# Changing a minibinder against the phosphocarrier protein HPr

The target is the phosphocarrier HPr protein from Burkholderiaceae.

Target sequence: MVEASIQINGRWGLNGHESARLAVSAARFASDIVCMANGRSVNGKDVMSVMSLRVRRGTLVRILITGPDEIAALEALSAVLHAQVSS

Starting binder: MSEKELREKVAKLASRWIESEDFNNASALKAFQKLFKKNGIDFSVDPEDEEEEEDEEGYSEADYLLGLMGSLLIYGEKAWKSILKFLKKLNQ

Co-folded model of the target and the binder:
């Protein structure tokens, strides 16, 4: 199991686009991925669930990854979240 | 075009939108609108509207639709049916 805490700094937080980027990337991996914010935990591979967290700019999102490709998954998701900061 | 062809083209557009660093939400929505209109499905949503109600709970219809487009890449047919249902609601 690996985890990361990532602050969402994009203007719109995890809106439809950012949530889709996260979940689509996560869905590529065999590992279980849990996103936690605002006191809730959701399946990080489900776009609408990630959107339901209602992550706004400045919110800290914890990502817990457990599985055979957990390190690769963590790297990929960190890269996705860094890319959304520039939009 | 057939519904199957439409779904395939929409999925391809969604993939480009997700993969592109430069393909913004407003451009994506216009491209989706144009594609659906060719199949007789006309809808209109505003791009993200941050000036008026950005601190309201929930998310815009545009943002919700974009989320469904991303879901299409994960869930296929299930998400497609949700997209069509949502677009039908927008036309009411």
């Amino acid at each position: 199991m690996v985890e990361a805490s990532i602050q969402i700094n994009g203007r719109w937080g995890l809106n439809g686009h950012e949530s889709a980027r996260l979940a689509v990337s996560a869905a590529r991996f065999a590992s279980d991925i849990v996103c936690m914010a605002n006191g809730r935990s959701v399946n990080g591979k489900d776009v609408m669930s990630v959107m339901s967290l209602r992550v706004r700019r400045g919110t800290l999102v914890r990502i817990l990854i457990t599985g055979p490709d957990e390190i690769a998954a963590l790297e990929a998701l960190s890269a996705v979240l860094h890319a959304q900061v520039s939009s | 075009m057939s519904e199957k062809e439409l779904r395939e083209k929409v999925a391809k557009l969604a993939s480009r939108w997700i993969e592109s660093e430069d393909f913004n939400n407003a451009s994506a929505l216009k491209a989706f609108q144009k594609l659906f209109k060719k199949n007789g499905i006309d809808f209109s949503v505003d791009p993200e509207d941050e000036e008026e109600e950005e601190d309201e709970e929930g998310y815009s219809e545009a943002d919700y639709l974009l989320g469904l487009m991303g879901s299409l890449l994960i869930y296929g047919e299930k998400a497609w049916k949700s997209i069509l249902k949502f677009l039908k609601k927008l036309n009411q």

Every structure and outcome here is a model's prediction, untested by experiment.

## Trial 1: p.Asp55Gln/p.Gly58Tyr

As long as p.Asp55Gln/p.Gly58Tyr is included, the binder is predicted to track its parent, the starting design, closely. Both changes lie in a loop. Asp55 grazes the target's Arg56, and Gln55 lets go of it. Tyr58 rests against that arginine, whereas Gly58 only brushes the target's Arg54. The loss and gain may cancel, and neither change is kept.

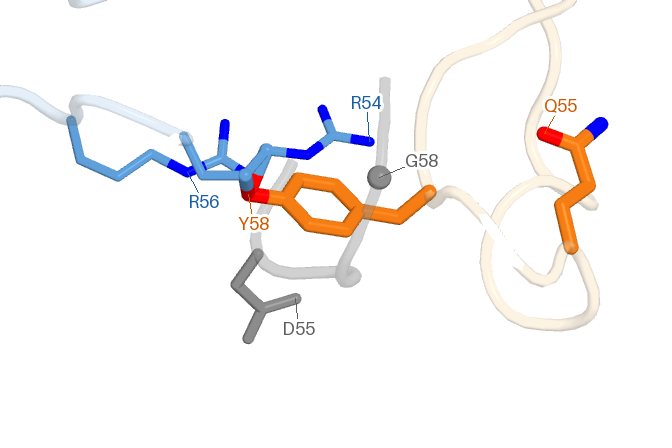
Changes p.Asp55Gln/p.Gly58Tyr near target Arg54 and Arg56, with old side chains gray, new ones orange and target residues blue. The close-ups each come from a single predicted structure, whose polar contacts are dashed; the text counts only contacts that most of the models share.

## Trial 2: p.Glu48Gly/p.Glu50Lys/p.Asp55Met

The set p.Glu48Gly/p.Glu50Lys/p.Asp55Met likely makes the binder neither tighter nor looser than the parent in the model. In helix 3, position 48 stays clear of the target, and Lys50 gives up the contact Glu50 makes with the target's Trp12. Met55 reaches Trp12 only faintly. Even a charge reversal is tolerated, suggesting that this edge matters little. The parent stays.

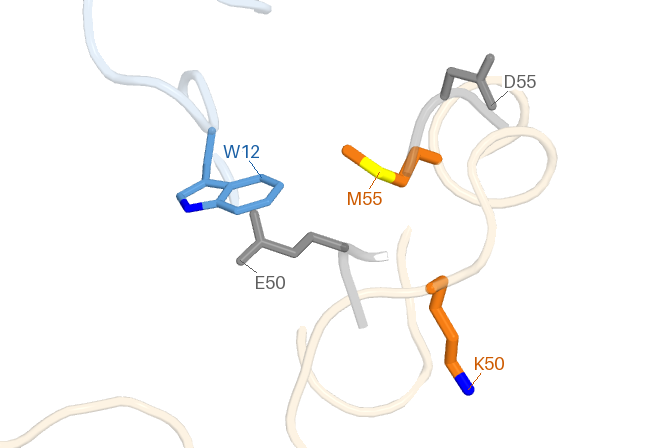
Changes p.Glu50Lys/p.Asp55Met near target Trp12, with the old binder laid onto the new pose.

## Trial 3: p.Ile18Val/p.Glu50Leu/p.Gly58Ala

The predicted verdict on p.Ile18Val/p.Glu50Leu/p.Gly58Ala is essentially unchanged binding. In helix 1, Ile18 lies against the target's Ala20 and Arg21, with a backbone hydrogen bond to Arg21. Val18 lacks that bond and meets Arg21 and Val24. Leu50 leaves the target's Trp12, and Ala58 still just skims its Arg54. Elsewhere, binder Glu56 gains a backbone hydrogen bond to Arg54, while binder Asp63 loses its bond to the target's Gly16. Nothing is carried forward.

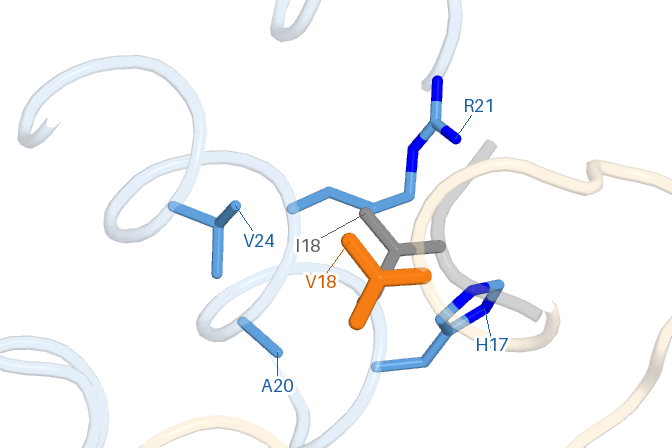
Change p.Ile18Val beside target His17, Ala20, Arg21 and Val24.

## Trial 4: p.Ser15Arg/p.Ile18Val/p.Asn25Ser

With p.Ser15Arg/p.Ile18Val/p.Asn25Ser included, the binder is expected to outbind the parent. Val18 now covers the target's Ala20, Arg21 and Val24 together and retains the backbone bond. Arg15 newly grazes Val24, and Ser25 in helix 2 stays lightly against the target's His17 while leaving its Asn15. Binder Tyr59 gains a hydrogen bond to the backbone of target Ser52.

Valine suits this largely nonpolar patch, but it also appears in trial 3, so it cannot take sole credit. This design becomes the parent.

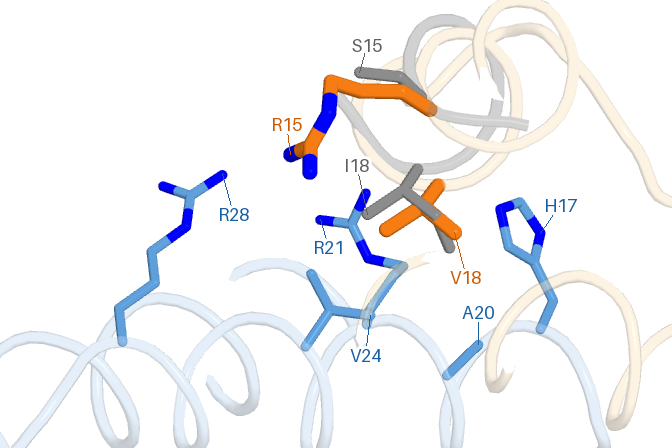
Changes p.Ser15Arg/p.Ile18Val with target His17, Ala20, Arg21, Val24 and Arg28.

## Trial 5: p.Glu54Asp/p.Leu68Ala/p.Leu73Asp

The combination p.Glu54Asp/p.Leu68Ala/p.Leu73Asp likely makes a far looser binder than the parent, and the model finds no reliable docking. Glu54 has no lasting target contact to lose. In helix 4, however, Leu68 lightly touches the target's Met48 and Leu73 leans on its Val24. Shrinking one leucine and putting a charge in place of the other probably spoils hydrophobic packing. The set is dropped.

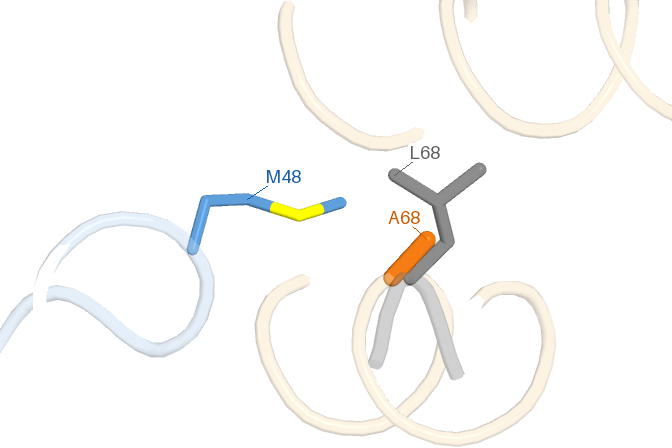
Change p.Leu68Ala beside target Met48.

## Trial 6: p.Tyr64Thr/p.Gly67Tyr

The computed verdict on p.Tyr64Thr/p.Gly67Tyr is greatly reduced binding, with no trustworthy complex. In the parent's helix 4, Tyr64 lies against the target's Met48, and Gly67 sits close to its Val47, Met48 and Met51. Threonine removes a broad ring, while tyrosine adds bulk where there may be no room. Either could be responsible, and both are discarded.

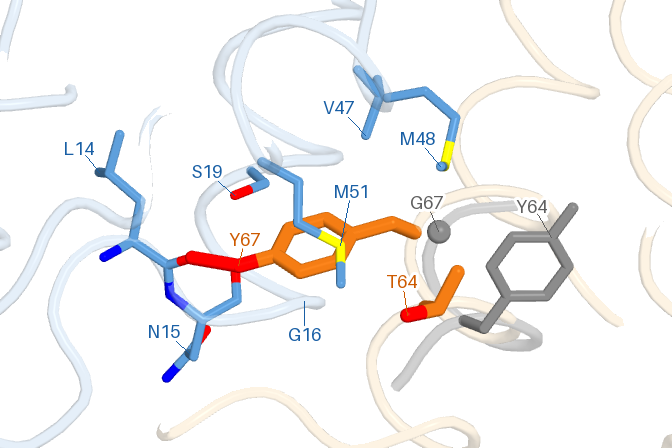
Changes p.Tyr64Thr/p.Gly67Tyr with target residues including Val47, Met48 and Met51.

## Trial 7: p.Glu54Lys/p.Ile74Leu

As long as p.Glu54Lys/p.Ile74Leu is present, predicted binding stays close to the parent's. Position 54 remains uninvolved with either charge. Ile74 in helix 4 spans the target's Ala23, Val24 and Ala27, and Leu74 keeps all but Ala27. Binder Tyr59 loses its bond to target Ser52. A similarly sized hydrophobe seems adequate on this patch, but the parent stays.

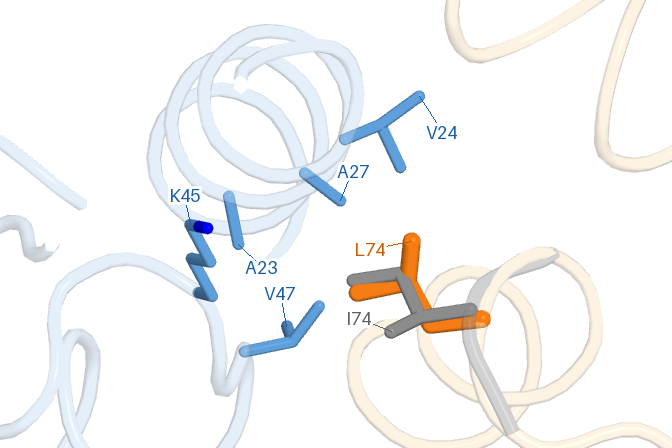
Change p.Ile74Leu with target Ala23, Val24, Ala27, Lys45 and Val47.

## Trial 8: p.Phe23His/p.Gly67Tyr/p.Ile74Val

The set p.Phe23His/p.Gly67Tyr/p.Ile74Val likely makes the binder much looser than the parent, as no dependable complex is predicted. Loop residue Phe23 only grazes the target's His17, and valine at 74 would offer less surface to the target's Ala23, Val24 and Ala27. Tyr67 is shared with trial 6, which points toward crowding at that position without proving it. None is kept.

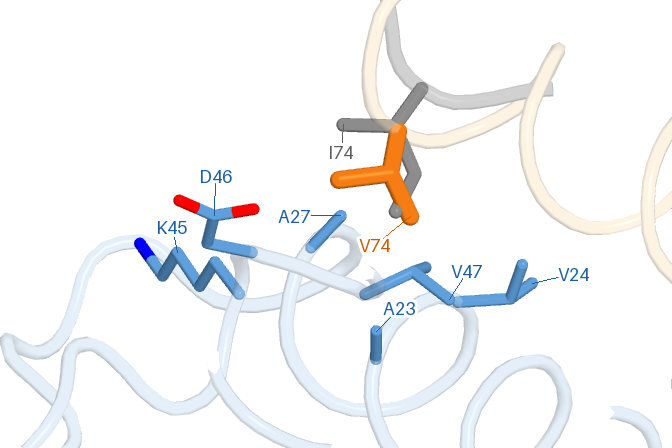
Change p.Ile74Val with target residues including Ala23, Val24 and Ala27.

## Trial 9: p.Phe23Met/p.Gly58Phe

The predicted verdict on p.Phe23Met/p.Gly58Phe is improved binding. Met23 preserves the faint contact with the target's His17, while Phe58 turns a glancing touch on its Arg54 into real packing. Binder Tyr59 trades its bond to the target's Ser52 backbone for one to Leu14, and binder Glu57 loses a backbone bond to Arg54.

Aromatic rings pair well with arginine, which may explain the gain, although Tyr58 settles on a different arginine in trial 1 without a net benefit. Both changes join the parent.

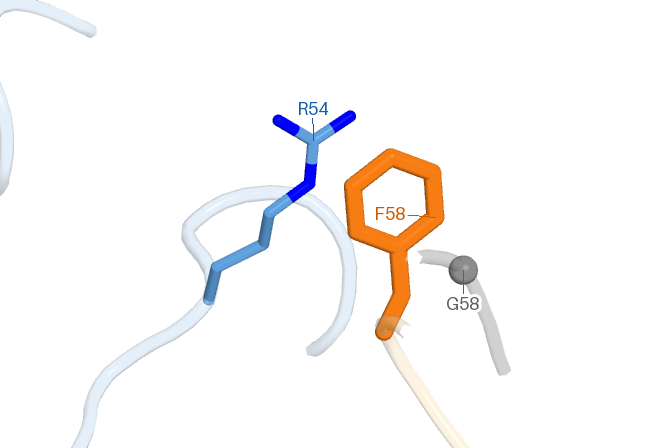
Change p.Gly58Phe beside target Arg54.

## Trial 10: p.Trp17Thr/p.Val18Leu/p.Glu50Thr/p.Asp63Thr

With p.Trp17Thr/p.Val18Leu/p.Glu50Thr/p.Asp63Thr included, the binder is predicted to underperform the parent. Trp17 in helix 1 covers the target's His17 and Ala20 and hydrogen-bonds to His17, whereas Thr17 merely skims His17 and Arg21. In helix 4, Thr63 still meets the target's Asn15 but lacks the bond from Asp63 to the target's Gly16 backbone. Leu18 preserves the valine's packing, and Thr50 brushes Asn15.

Binder Ser25 and Tyr59 also lose hydrogen bonds, and new backbone bonds to target Arg21 apparently cannot compensate. Losing the large indole is a plausible main cause. The set is dropped.

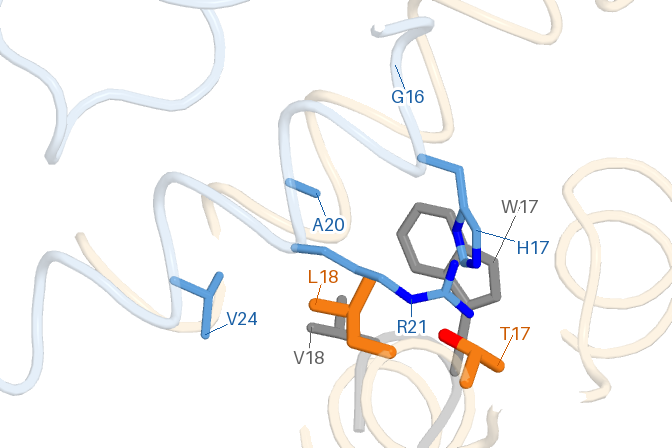
Changes p.Trp17Thr/p.Val18Leu with target Gly16, His17, Ala20, Arg21 and Val24.

## Trial 11: p.Lys9Glu/p.Phe58Ala/p.Lys88Glu

The set p.Lys9Glu/p.Phe58Ala/p.Lys88Glu likely makes a looser binder than the parent in the model. Positions 9 and 88 stay off the interface, while Ala58 retains only a trace of the ring's contact with the target's Arg54. Binding is predicted to fall even though binder Glu56 gains a salt bridge to target Arg56 and binder Glu57 regains its backbone bond. This fits a useful role for Phe58, though the charge reversals may contribute. The parent stays.

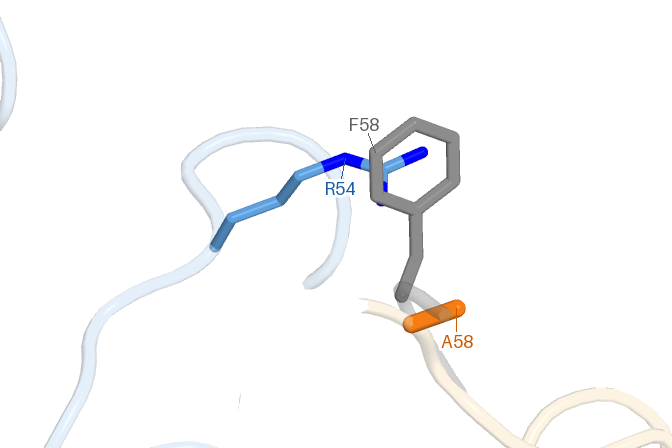
Change p.Phe58Ala beside target Arg54.

## Trial 12: p.Tyr59Phe/p.Tyr64Leu/p.Tyr75Phe

The computed verdict on p.Tyr59Phe/p.Tyr64Leu/p.Tyr75Phe is sharply reduced binding, with no convincing placement of the binder. In the parent, loop residue Tyr59 rests on the target's Met51 and hydrogen-bonds to the backbone of its Leu14 and Met51. Tyr64 covers target Met48, and Tyr75 bonds to target Asp46. The changes remove every one of these hydroxyls, plus the ring at 64, so the cause is unresolved. All are discarded.

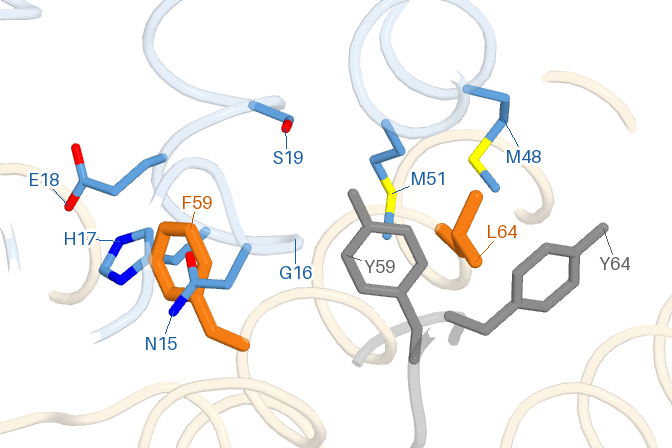
Changes p.Tyr59Phe/p.Tyr64Leu with target residues including Met48 and Met51, the variant laid onto the parent's pose.

## Trial 13: p.Glu21Gly/p.Phe43Ile/p.Glu50Met/p.Tyr64Phe

As long as p.Glu21Gly/p.Phe43Ile/p.Glu50Met/p.Tyr64Phe is included, the binder is expected to outbind the parent. Phe64 lies against the target's Met48 just as tyrosine does, suggesting that the ring matters more than the hydroxyl. Gly21 newly grazes the target's Val85, positions 43 and 50 make no lasting contact, and binder Tyr59 loses its bond to target Leu14. These contacts do not explain the gain. The whole set is carried forward.

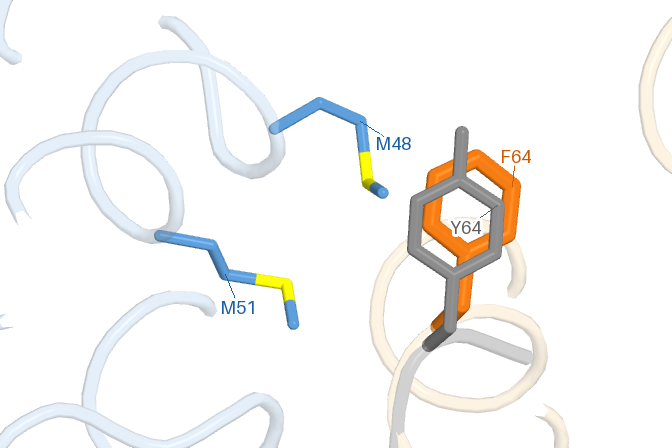
Change p.Tyr64Phe beside target Met48 and Met51.

## Trial 14: p.Ser44Pro/p.Leu66Met/p.Tyr75Asn

The combination p.Ser44Pro/p.Leu66Met/p.Tyr75Asn likely makes the binder tighter than the parent in the model. Positions 44 and 66 stay off the target, and Asn75 in helix 4 abandons both the packing and the hydrogen bond with the target's Asp46. Meanwhile, binder Trp17 gains contact with target Gly16, and binder Tyr59 with target Arg54.

A small reseating of the binder may be responsible. The Asp46 contact appears dispensable, which shifts suspicion in trial 12 toward positions 59 and 64. This design becomes the parent.

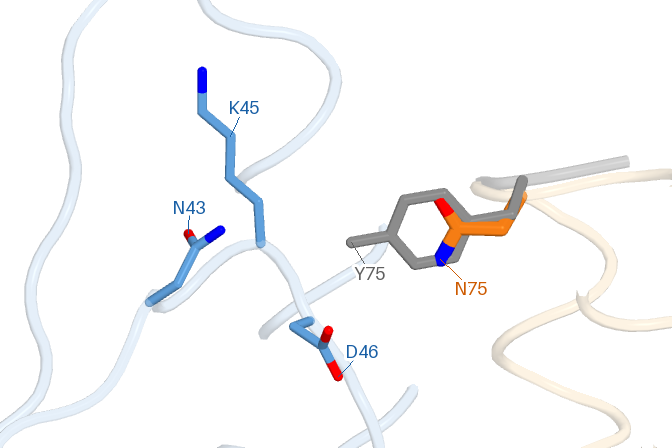
Change p.Tyr75Asn near target Asn43, Lys45 and Asp46.

## Trial 15: p.Asp42Thr/p.Ser82Lys/p.Lys88Glu

The predicted verdict on p.Asp42Thr/p.Ser82Lys/p.Lys88Glu is little or no change in binding. None of these positions engages the target before or after. Glu88 is tolerated here, making it a less likely cause of the decline in trial 11. The parent stays.

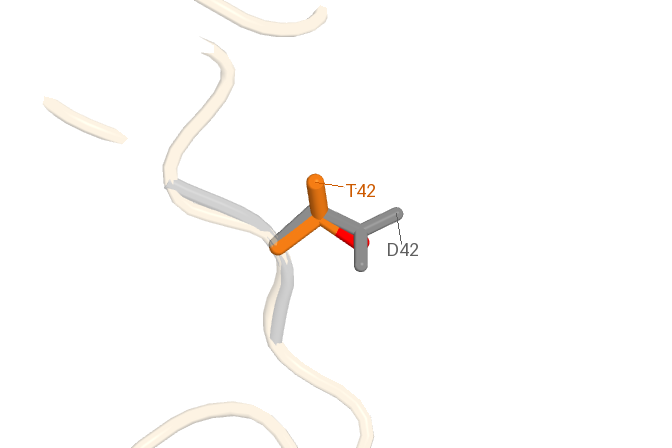
Change p.Asp42Thr, with no target residue near enough to draw.

## Trial 16: p.Ser25Asp/p.Glu53Asp/p.Glu57Ala/p.Asp63Asn

With p.Ser25Asp/p.Glu53Asp/p.Glu57Ala/p.Asp63Asn included, the binder is expected to keep pace with the parent. Asp25 retains the serine's hydrogen bond to the target's His17 and adds one to its Asn15. Asn63 leaves Asn15 but still bonds to the target's Gly16 backbone, so a charge seems unnecessary there. Asp53 withdraws from target Trp12 as Ala57 settles against it.

Binder Glu54 and Asp55 gain salt bridges to target Arg57 and Arg56, perhaps offset by lost packing of binder Trp17 on Gly16 and binder Tyr59 on target Met51. Nothing is kept.

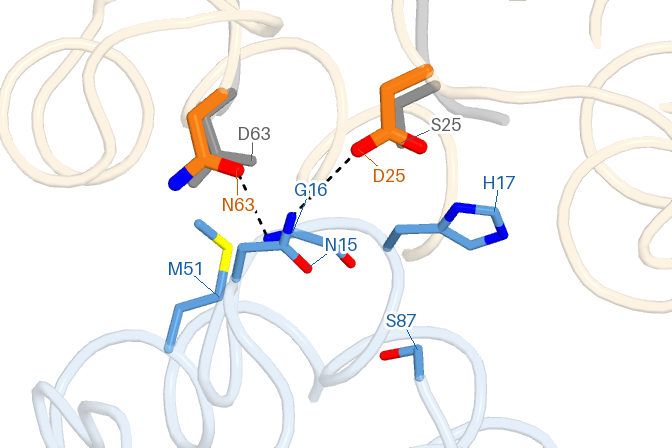
Changes p.Ser25Asp/p.Asp63Asn with target Asn15, Gly16, His17, Met51 and Ser87.

## Trial 17: p.Met50Gln/p.Asp63Thr/p.Ser71Leu

The set p.Met50Gln/p.Asp63Thr/p.Ser71Leu likely makes a far looser binder than the parent, and the model cannot place it with confidence. Met50 only skims the target's Trp12 and Ser87. Thr63 probably forfeits the bond to target Gly16, but a complex still forms with it in trial 10. That casts suspicion on Leu71, which replaces a small helix 4 serine near the target's Val47 and Met48 and may crowd them. The set is dropped.

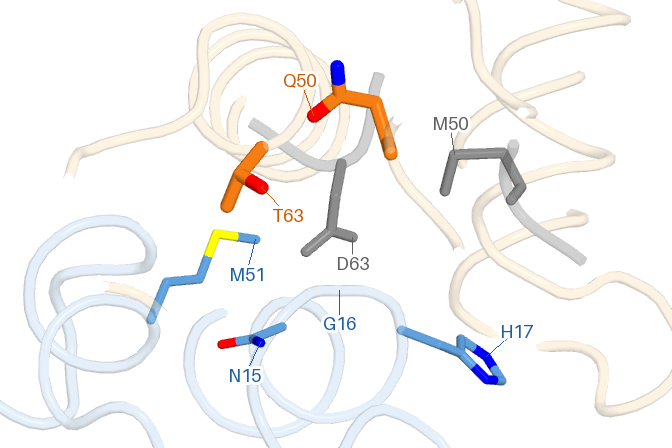
Changes p.Met50Gln/p.Asp63Thr with target Asn15, Gly16, His17 and Met51.

## The final design

The best design comes from trial 14 and carries the changes of trials 4, 9, 13 and 14. It is predicted to bind far better than the starting design, with a confidently modelled interface.

Final binder: MSEKELREKVAKLARRWVESGDMNSASALKAFQKLFKKNGIDIPVDPEDMEEEEDEEFYSEADFLMGLMGSLLINGEKAWKSILKFLKKLNQ

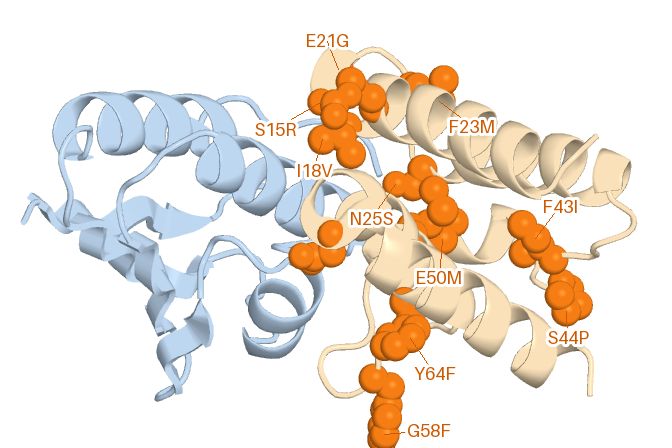
The final complex, with the target pale blue, the binder pale orange and side chains that differ from the start as orange spheres.

## What this target wants

Because the changes come in groups, each preference is an inference. The predictions favor hydrophobic cover for two helical patches. On the first, binder Trp17 supplies a large ring and hydrogen bonding at the target's His17, while aliphatic Val18, Leu73 and Ile74 cover the target surface from Ala20 to Ala27. On the second, binder Phe64 and Leu68 meet the target's Met48, with a ring preferred at 64 and small residues at 67 and 71.

Around these patches, the predictions favor binder Tyr59, which bonds to the backbone of target Met51 and Ser52, and Asp or Asn at 63 to reach the target's Gly16 backbone. Binder Ser25 hydrogen-bonds to target His17, and binder Glu56 pairs with target Arg56. Phenylalanine looks useful at 58, although it is not among the final model's main contacts. Positions 50 and 54 accept varied side chains, and 75 need not touch the target.

The predictions disfavor bulk at 67 or 71, a charge at 73, and stripping the rings from 17 or 64. They also give little reason to trade packing for extra salt bridges at the rim.